Swapping side chains in a minibinder against phosphoglycolate phosphatase

The target is phosphoglycolate phosphatase from Campylobacterales.

Target sequence: MIFFDFDGVLIDSLKLWEQACEFSAKKLGFKGIFPQKPYAKLNPVAHKEIGKLLGFDALEFEKIADKYFLDHIHTLNFFDNIKELLKDLSLDFKLSVLSASNENLVQILLEKENILQYFTNLHCTSLIPKAQTLKNFKQKNSIMIGDCISDIEAALEANVYSIGVLWGWQDKNMLKKANILVKDTVELKNAIRNFYEIHSFN

Starting binder sequence: MPETEKEKKERRKFIKKILKQLSEVLGEDKELNGGDKKKVEKLVKEAEELLEKNELEAASKVIFELLAIPS

Predicted starting complex, target first:
């Protein structure tokens, strides 16, 4: 089973979330210049924590940011070559989404691009820790693919092989505990196939 | 809505937690150049001083400067 994080792995949503948080801050009375790279070193990444750092009520900040994000989801694009990668991998492997994002939102975005069919499961909730979902649904020789430190830590806790992607929200220093780091979808495909070649006998 | 004293105390604890996490992550970053390492040390000290003075808005600005340091 191959588990993919959604934001920063499959879909290029960082700018829209930054815009949503800036909009929320301004709506709540923020007067300064909105911070740059607010997610780059957070653990865990949570939109309400940005609001809390700015001195706003975390739930009110998050609600406004979520509405802005939903109103603008039509502007989102999947990363280059991701759709082709998912098609190719789905021929040989079971694929899952593992995300803190809303499941209906994830499903709508995947359906829009005709790629929902490549996934066996969607595990999209903020109510269950990713490590627990991995423990519950991992199979022998499962992989977790993430762009944030919390994805890598969840994989370590669940004893699941981890691949950190370098095109997402956090950098290689944040992802350094991953079993391997990859810079593009070619390297990602090769890392996945090499993992299963080595472990296919077990 | 104005922040209550309870909310200020909770935000102070939260900023202290984030500062500790950032100090550890940036202190262990072997790819930071010497100028950025000195900047991190200065900013951590500034944030600690601002937290002691209960200047939470200024402390949060320093947190955001730390978050933006390239690595």
């Amino acid at each position: 089973m191959i588990f993919f994080d959604f934001d920063g792995v499959l879909i290029d949503s960082l700018k829209l979330w930054e815009q949503a948080c800036e909009f929320s801050a301004k709506k709540l009375g923020f007067k300064g210049i909105f911070p740059q790279k607010p997610y780059a070193k957070l653990n865990p990444v949570a939109h309400k924590e940005i609001g809390k750092l700015l001195g706003f009520d975390a739930l009110e900040f998050e609600k406004i940011a979520d509405k802005y994000f939903l109103d603008h989801i039509h502007t989102l694009n999947f990363f280059d070559n991701i759709k082709e990668l998912l098609k190719d991998l789905s021929l040989d492997f079971k694929l899952s989404v593992l995300s803190a994002s809303n499941e209906n939102l994830v499903q709508i975005l995947l359906e829009k691009e005709n790629i929902l069919q490549y996934f066996t499961n969607l595990h999209c909730t903020s109510l269950i820790p990713k490590a627990q979902t991995l423990k519950n649904f991992k199979q022998k020789n499962s992989i977790m693919i993430g762009d944030c430190i919390s994805d890598i830590e969840a994989a370590l806790e669940a004893n699941v092989y981890s691949i950190g992607v370098l095109w997402g929200w956090q950098d290689k220093n944040m992802l350094k505990k991953a079993n391997i780091l990859v810079k593009d979808t070619v390297e990602l495909k090769n890392a996945i196939r090499n993992f299963y070649e080595i472990h296919s006998f077990n | 809505m104005p922040e209550t004293e309870k909310e200020k105390k909770e935000r102070r604890k939260f900023i202290k937690k984030i500062l500790k996490q950032l100090s550890e992550v940036l202190g262990e970053d072997k790819e930071l150049n010497g100028g950025d390492k000195k900047k991190v040390e200065k900013l951590v000290k500034e944030a600690e001083e601002l937290l002691e003075k209960n200047e939470l808005e200024a402390a949060s600005k320093v947190i955001f400067e730390l978050l933006a340091i390239p690595s």

All the structures and binding effects described here come from a model's predictions, and none from experiment.

Q: With the starting binder as the reference, what does F64H do in its third helix?

A: Predicted affinity decreases sharply. F64 rests against target P35, L53 and L54, whereas the mutant cannot be placed reliably on the target. Histidine is smaller and more polar than phenylalanine, so it probably suits this greasy patch poorly.

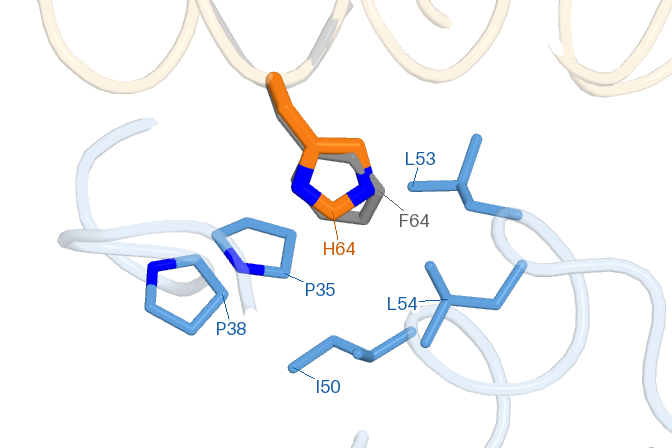
F64H laid onto the earlier pose near target P35, P38, I50, L53 and L54, with the old side chain gray, the new one orange and target residues blue. Only one of the repeated predictions is pictured each time, with dashes for its possible hydrogen bonds; only those that persist from model to model count as bonds in the text.

Q: What about S71Y, at the binder's C-terminus?

A: The mutant is far less likely to bind, by the model. S71 hydrogen-bonds to target K41 and D171, but with tyrosine no dependable binding arrangement emerges. Both residues carry a hydroxyl, yet tyrosine holds it beyond a bulky ring, perhaps too far out for these partners.

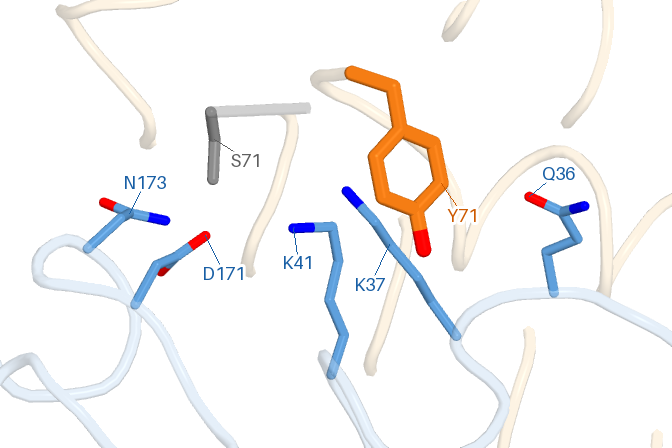
S71Y laid onto the earlier pose, with target Q36, K37, K41, D171 and N173.

Q: How does V25I, in the first helix, compare?

A: Predicted affinity increases, and this mutant becomes the reference. Valine and isoleucine both lean on target M174. The partner is unchanged, but the extra carbon may fill the space beside that nonpolar methionine more snugly.

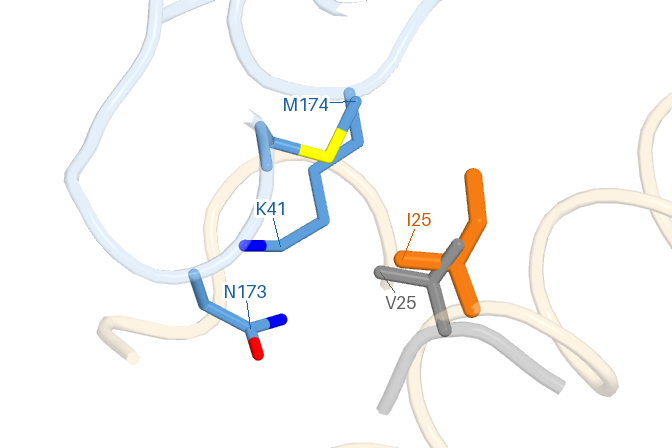
V25I with target K41, N173 and M174.

Q: What follows from I63V/L66A/A68Q, all in the third helix?

A: The trio is expected to reduce affinity greatly, and its placement becomes uncertain. In the reference, I63 meets target L53, L66 grazes target K41, and A68 brushes target Q36 and K37. Trimming two hydrophobic side chains could loosen the interface or the binder's fold, and glutamine could crowd its neighbours, but these causes cannot be separated.

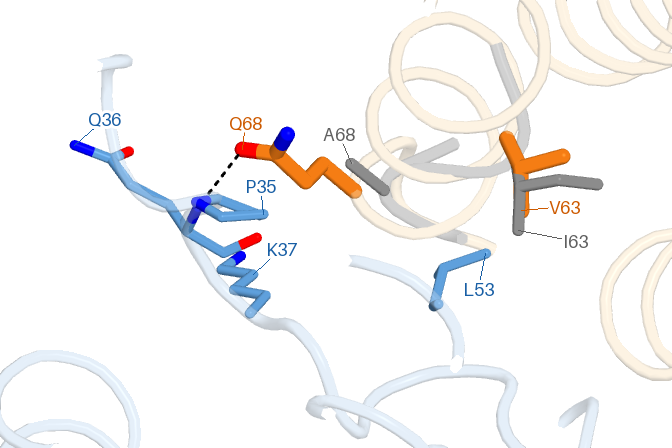
A68Q and I63V with target P35, Q36, K37 and L53.

Q: Where does F14Y/I18E/E28D, along the first helix, leave us?

A: It is inferior by the score. Y14 keeps phenylalanine's contacts with target E49, K52 and L53 and adds a hydrogen bond to E49, while D28 retains the backbone hydrogen bond to target K176. However, I18, which skimmed target L53, becomes an acid close to target E49. That repulsion may outweigh the new bond, though no swap is tested alone.

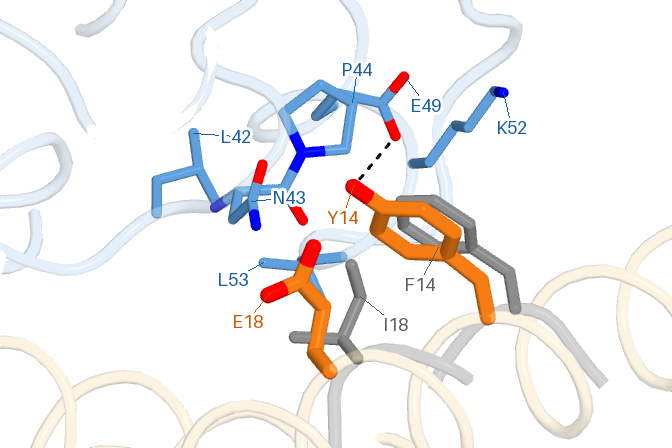
F14Y and I18E with target L42, N43, P44, E49, K52 and L53.

Q: And E28W on its own?

A: A large decrease in affinity is predicted. Tryptophan preserves the backbone hydrogen bond to target K176 and also lies against that lysine, so the contacts do not explain the drop. Losing a negative charge near lysine may contribute.

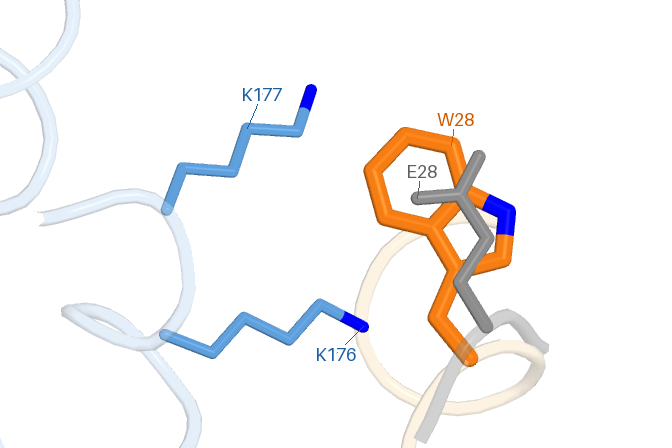
E28W with target K176 and K177.

Q: How does the binder's last residue respond to S71T?

A: The swap is expected to reduce affinity. Threonine keeps the hydrogen bond to target D171 but loses the one to target K41, although binder L67 gains a backbone bond to that lysine. Taken with the tyrosine result, this suggests little tolerance for added bulk here.

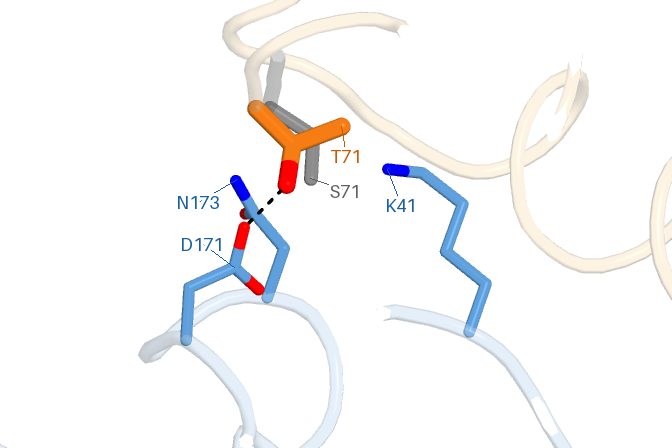
S71T with target K41, D171 and N173.

Q: What happens with L67M, in the third helix?

A: Predicted affinity increases greatly, making this the new reference. Leucine touches target K41 and L42; methionine keeps both, reaches target P38 and A40, and makes a backbone hydrogen bond to K41. Binder F64 also gains contact with target P38, although binder S71 gives up its bond to target K41. A flexible, unbranched side chain probably follows this target loop more closely than branched leucine can.

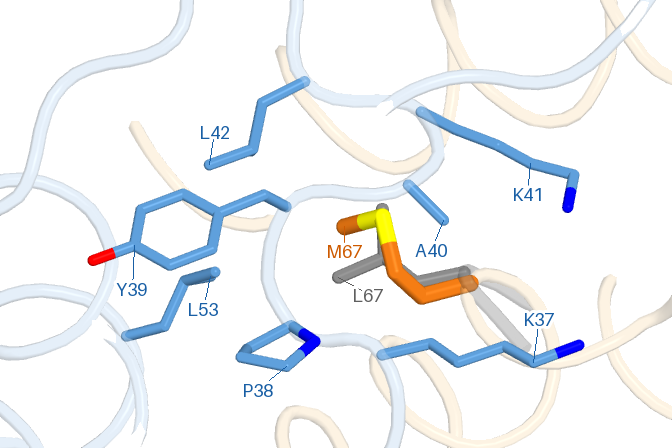
L67M with target K37, P38, Y39, A40, K41, L42 and L53.

Q: Suppose the first helix takes F14N/Q21S/I25D?

A: By the model, binding becomes much less likely, and the binder shifts on the target. Position 14 leaves target E49, K52 and L53 for P44. Position 21 trades its hydrogen bond to the target N43 backbone for contact with target K41 and M174. Position 25 leaves target M174 and forms a salt bridge with K41, but sits near the like charge of target D171. The new bridge apparently cannot compensate for so much disruption.

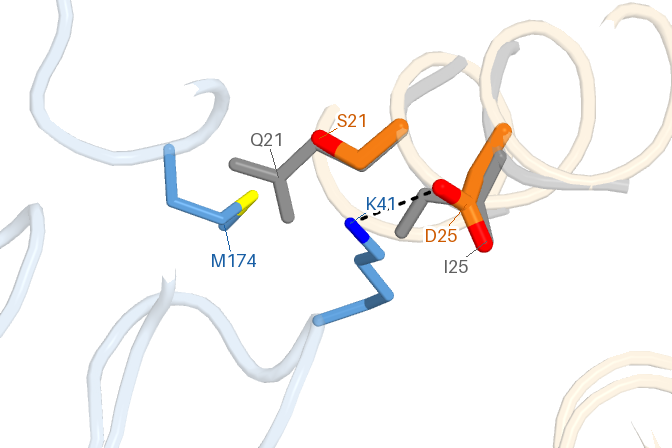
I25D and Q21S with target K41 and M174, the old binder laid onto the new pose.

Q: What does M1R do at the binder's N-terminus?

A: Predicted affinity is essentially unchanged, so the reference stays. Neither methionine nor arginine makes lasting contact with the target, which probably leaves the added charge little to act on.

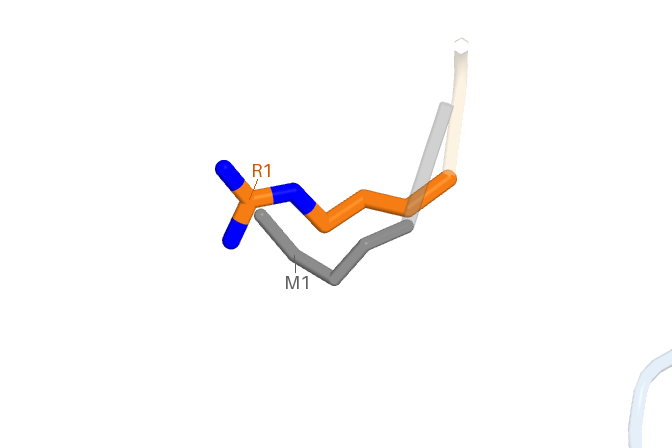
M1R, with no target residue close enough to be drawn.

Q: How does E3M/F14A/K61R fare?

A: It is superior by the score, and all three swaps enter the reference. In the N-terminal loop, M3 settles against target G55, which glutamate only brushed. A14 keeps contact with target K52 but gives up E49 and L53. Position 61, in the third helix, has no stable target partner before or after.

Meanwhile, binder E7 gains contact with target F56 and a hydrogen bond to the target D57 backbone, and binder R11 reaches target L53. Removing the ring may let the helix sit closer, but the credit belongs to the combination.

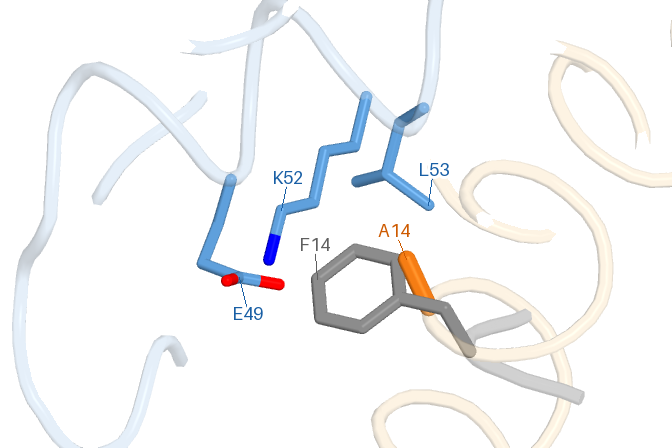
F14A with target E49, K52 and L53.

Q: What comes of M3L/E28K/F64W?

A: Affinity is predicted to decrease. L3 still meets target G55, and K28 keeps the backbone bond to target K176, though it brings a positive charge near that lysine. W64 adds target I50 to phenylalanine's partners. Elsewhere, binder E7 loses its contact with target F56 and its bond to D57, and binder I18 leaves target L42. The larger ring may push the binder out of position, but the other swaps could equally be responsible.

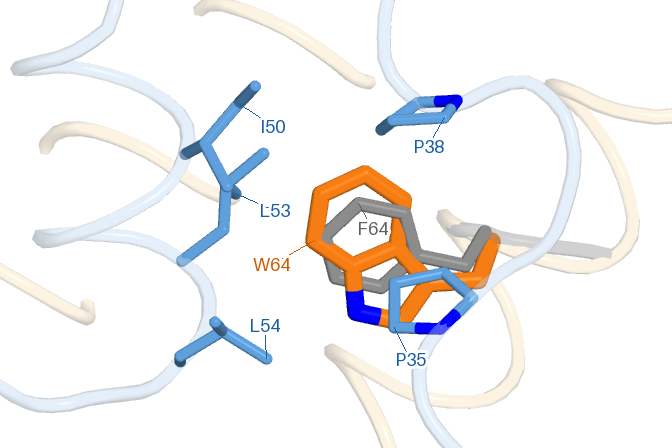
F64W with target P35, P38, I50, L53 and L54.

Q: Back at the N-terminus, what about M1I?

A: The mutant is about level with the reference by the score and is not kept. Isoleucine, like methionine and arginine, finds no steady partner on the target, so this position seems indifferent to the chemistry tried.

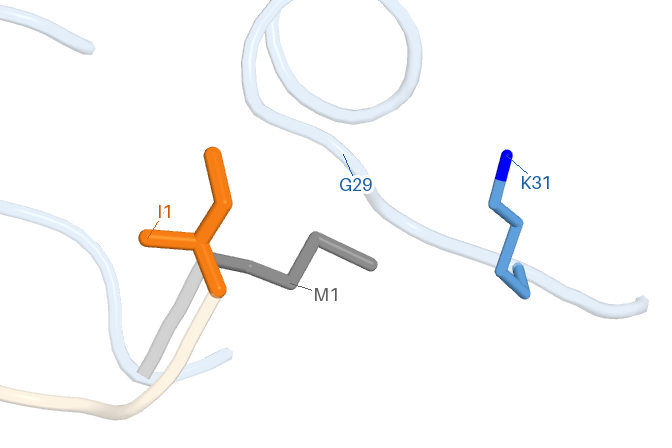
M1I with target G29 and K31.

Q: What is the effect of L66E, in the third helix?

A: Predicted affinity falls steeply, and the model cannot settle on a placement. L66 only grazes target K41, so direct contact hardly explains this. The leucine may instead support the binder's own fold, which would also fit the result for the mutant containing L66A.

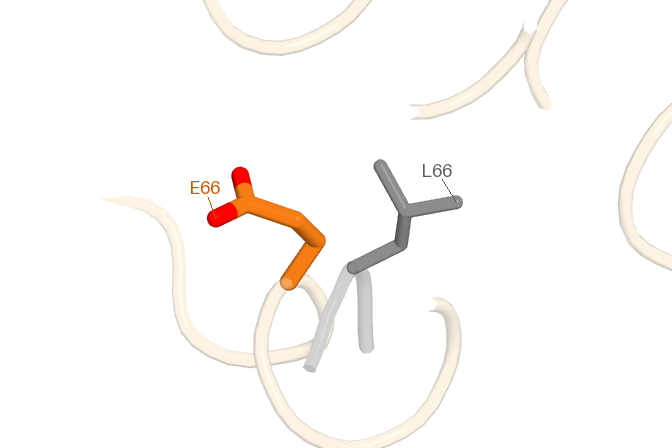
L66E, with no target residue close enough to be drawn.

Q: And if the binder carries K6N/L26E/E31W?

A: It is less likely to bind, by the model. In the first helix, position 6 loses a faint contact with target D57, and position 26 lets go of target K41. In the following loop, W31 lies against K41 but forfeits glutamate's salt bridge with target K172. Binder K17 also loses its salt bridge with target E49. These losses plausibly outweigh the new contacts, without singling out one swap.

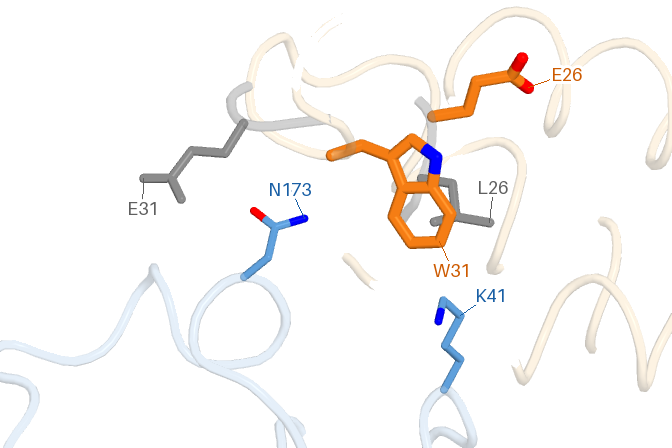
E31W and L26E with target K41 and N173, the old binder laid onto the new pose.

Q: What does L26F do by itself?

A: Expected affinity hardly moves, and the reference keeps leucine. Phenylalanine also rests against target K41, whose long hydrocarbon stem can accommodate nonpolar neighbours. Binder I25 gains contact with that lysine while binder E31 loses its salt bridge with target K172, changes that may roughly cancel.

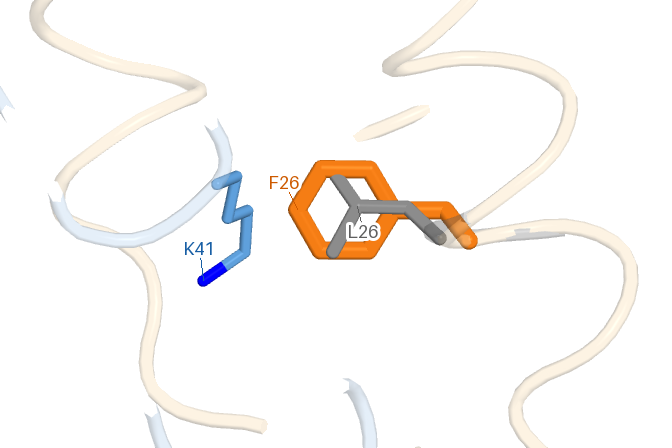
L26F with target K41.

The best design overall carries E3M/F14A/V25I/K61R/L67M. It is far superior to the start by the score, and its interface is modelled with confidence.

Final binder sequence: MPMTEKEKKERRKAIKKILKQLSEILGEDKELNGGDKKKVEKLVKEAEELLEKNELEAASRVIFELMAIPS

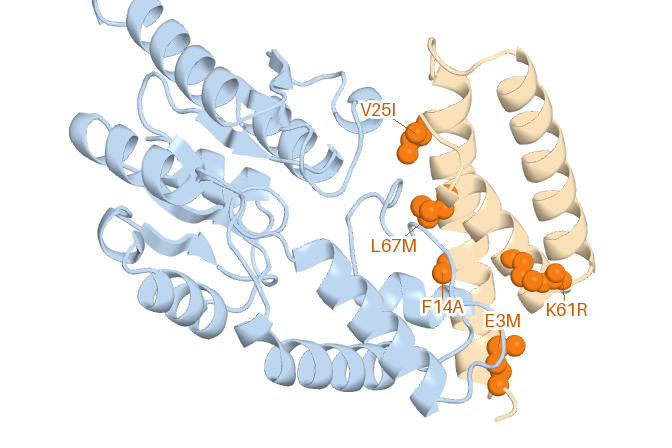
The final complex, with the target pale blue, the binder pale orange and side chains that differ from the start as orange spheres.

What, then, does this target want? The predictions favor well-fitted nonpolar side chains on its P35–L42 loop and around its L53 and L54. Binder M67 is the clearest single gain, with F64, I63 and I18 sharing that surface. Binder L22 and L26 flank target K41, with phenylalanine tolerated at 26, and isoleucine is preferred to valine at 25, against target M174. Binder M3 and A14 are favored as part of a combination, while position 1 appears free to vary.

Around these, the favored design keeps polar links: binder E7, R11 and Q21 bond to the target's backbone, and binder K17 and E31 pair with target E49 and K172. The predictions also favor glutamate at binder position 28, leucine at 66 and a small serine at 71. They argue against histidine at 64, tryptophan at 28, glutamate at 66 and added bulk at 71, and more tentatively against acids replacing the hydrophobic residues at 18, 25 and 26.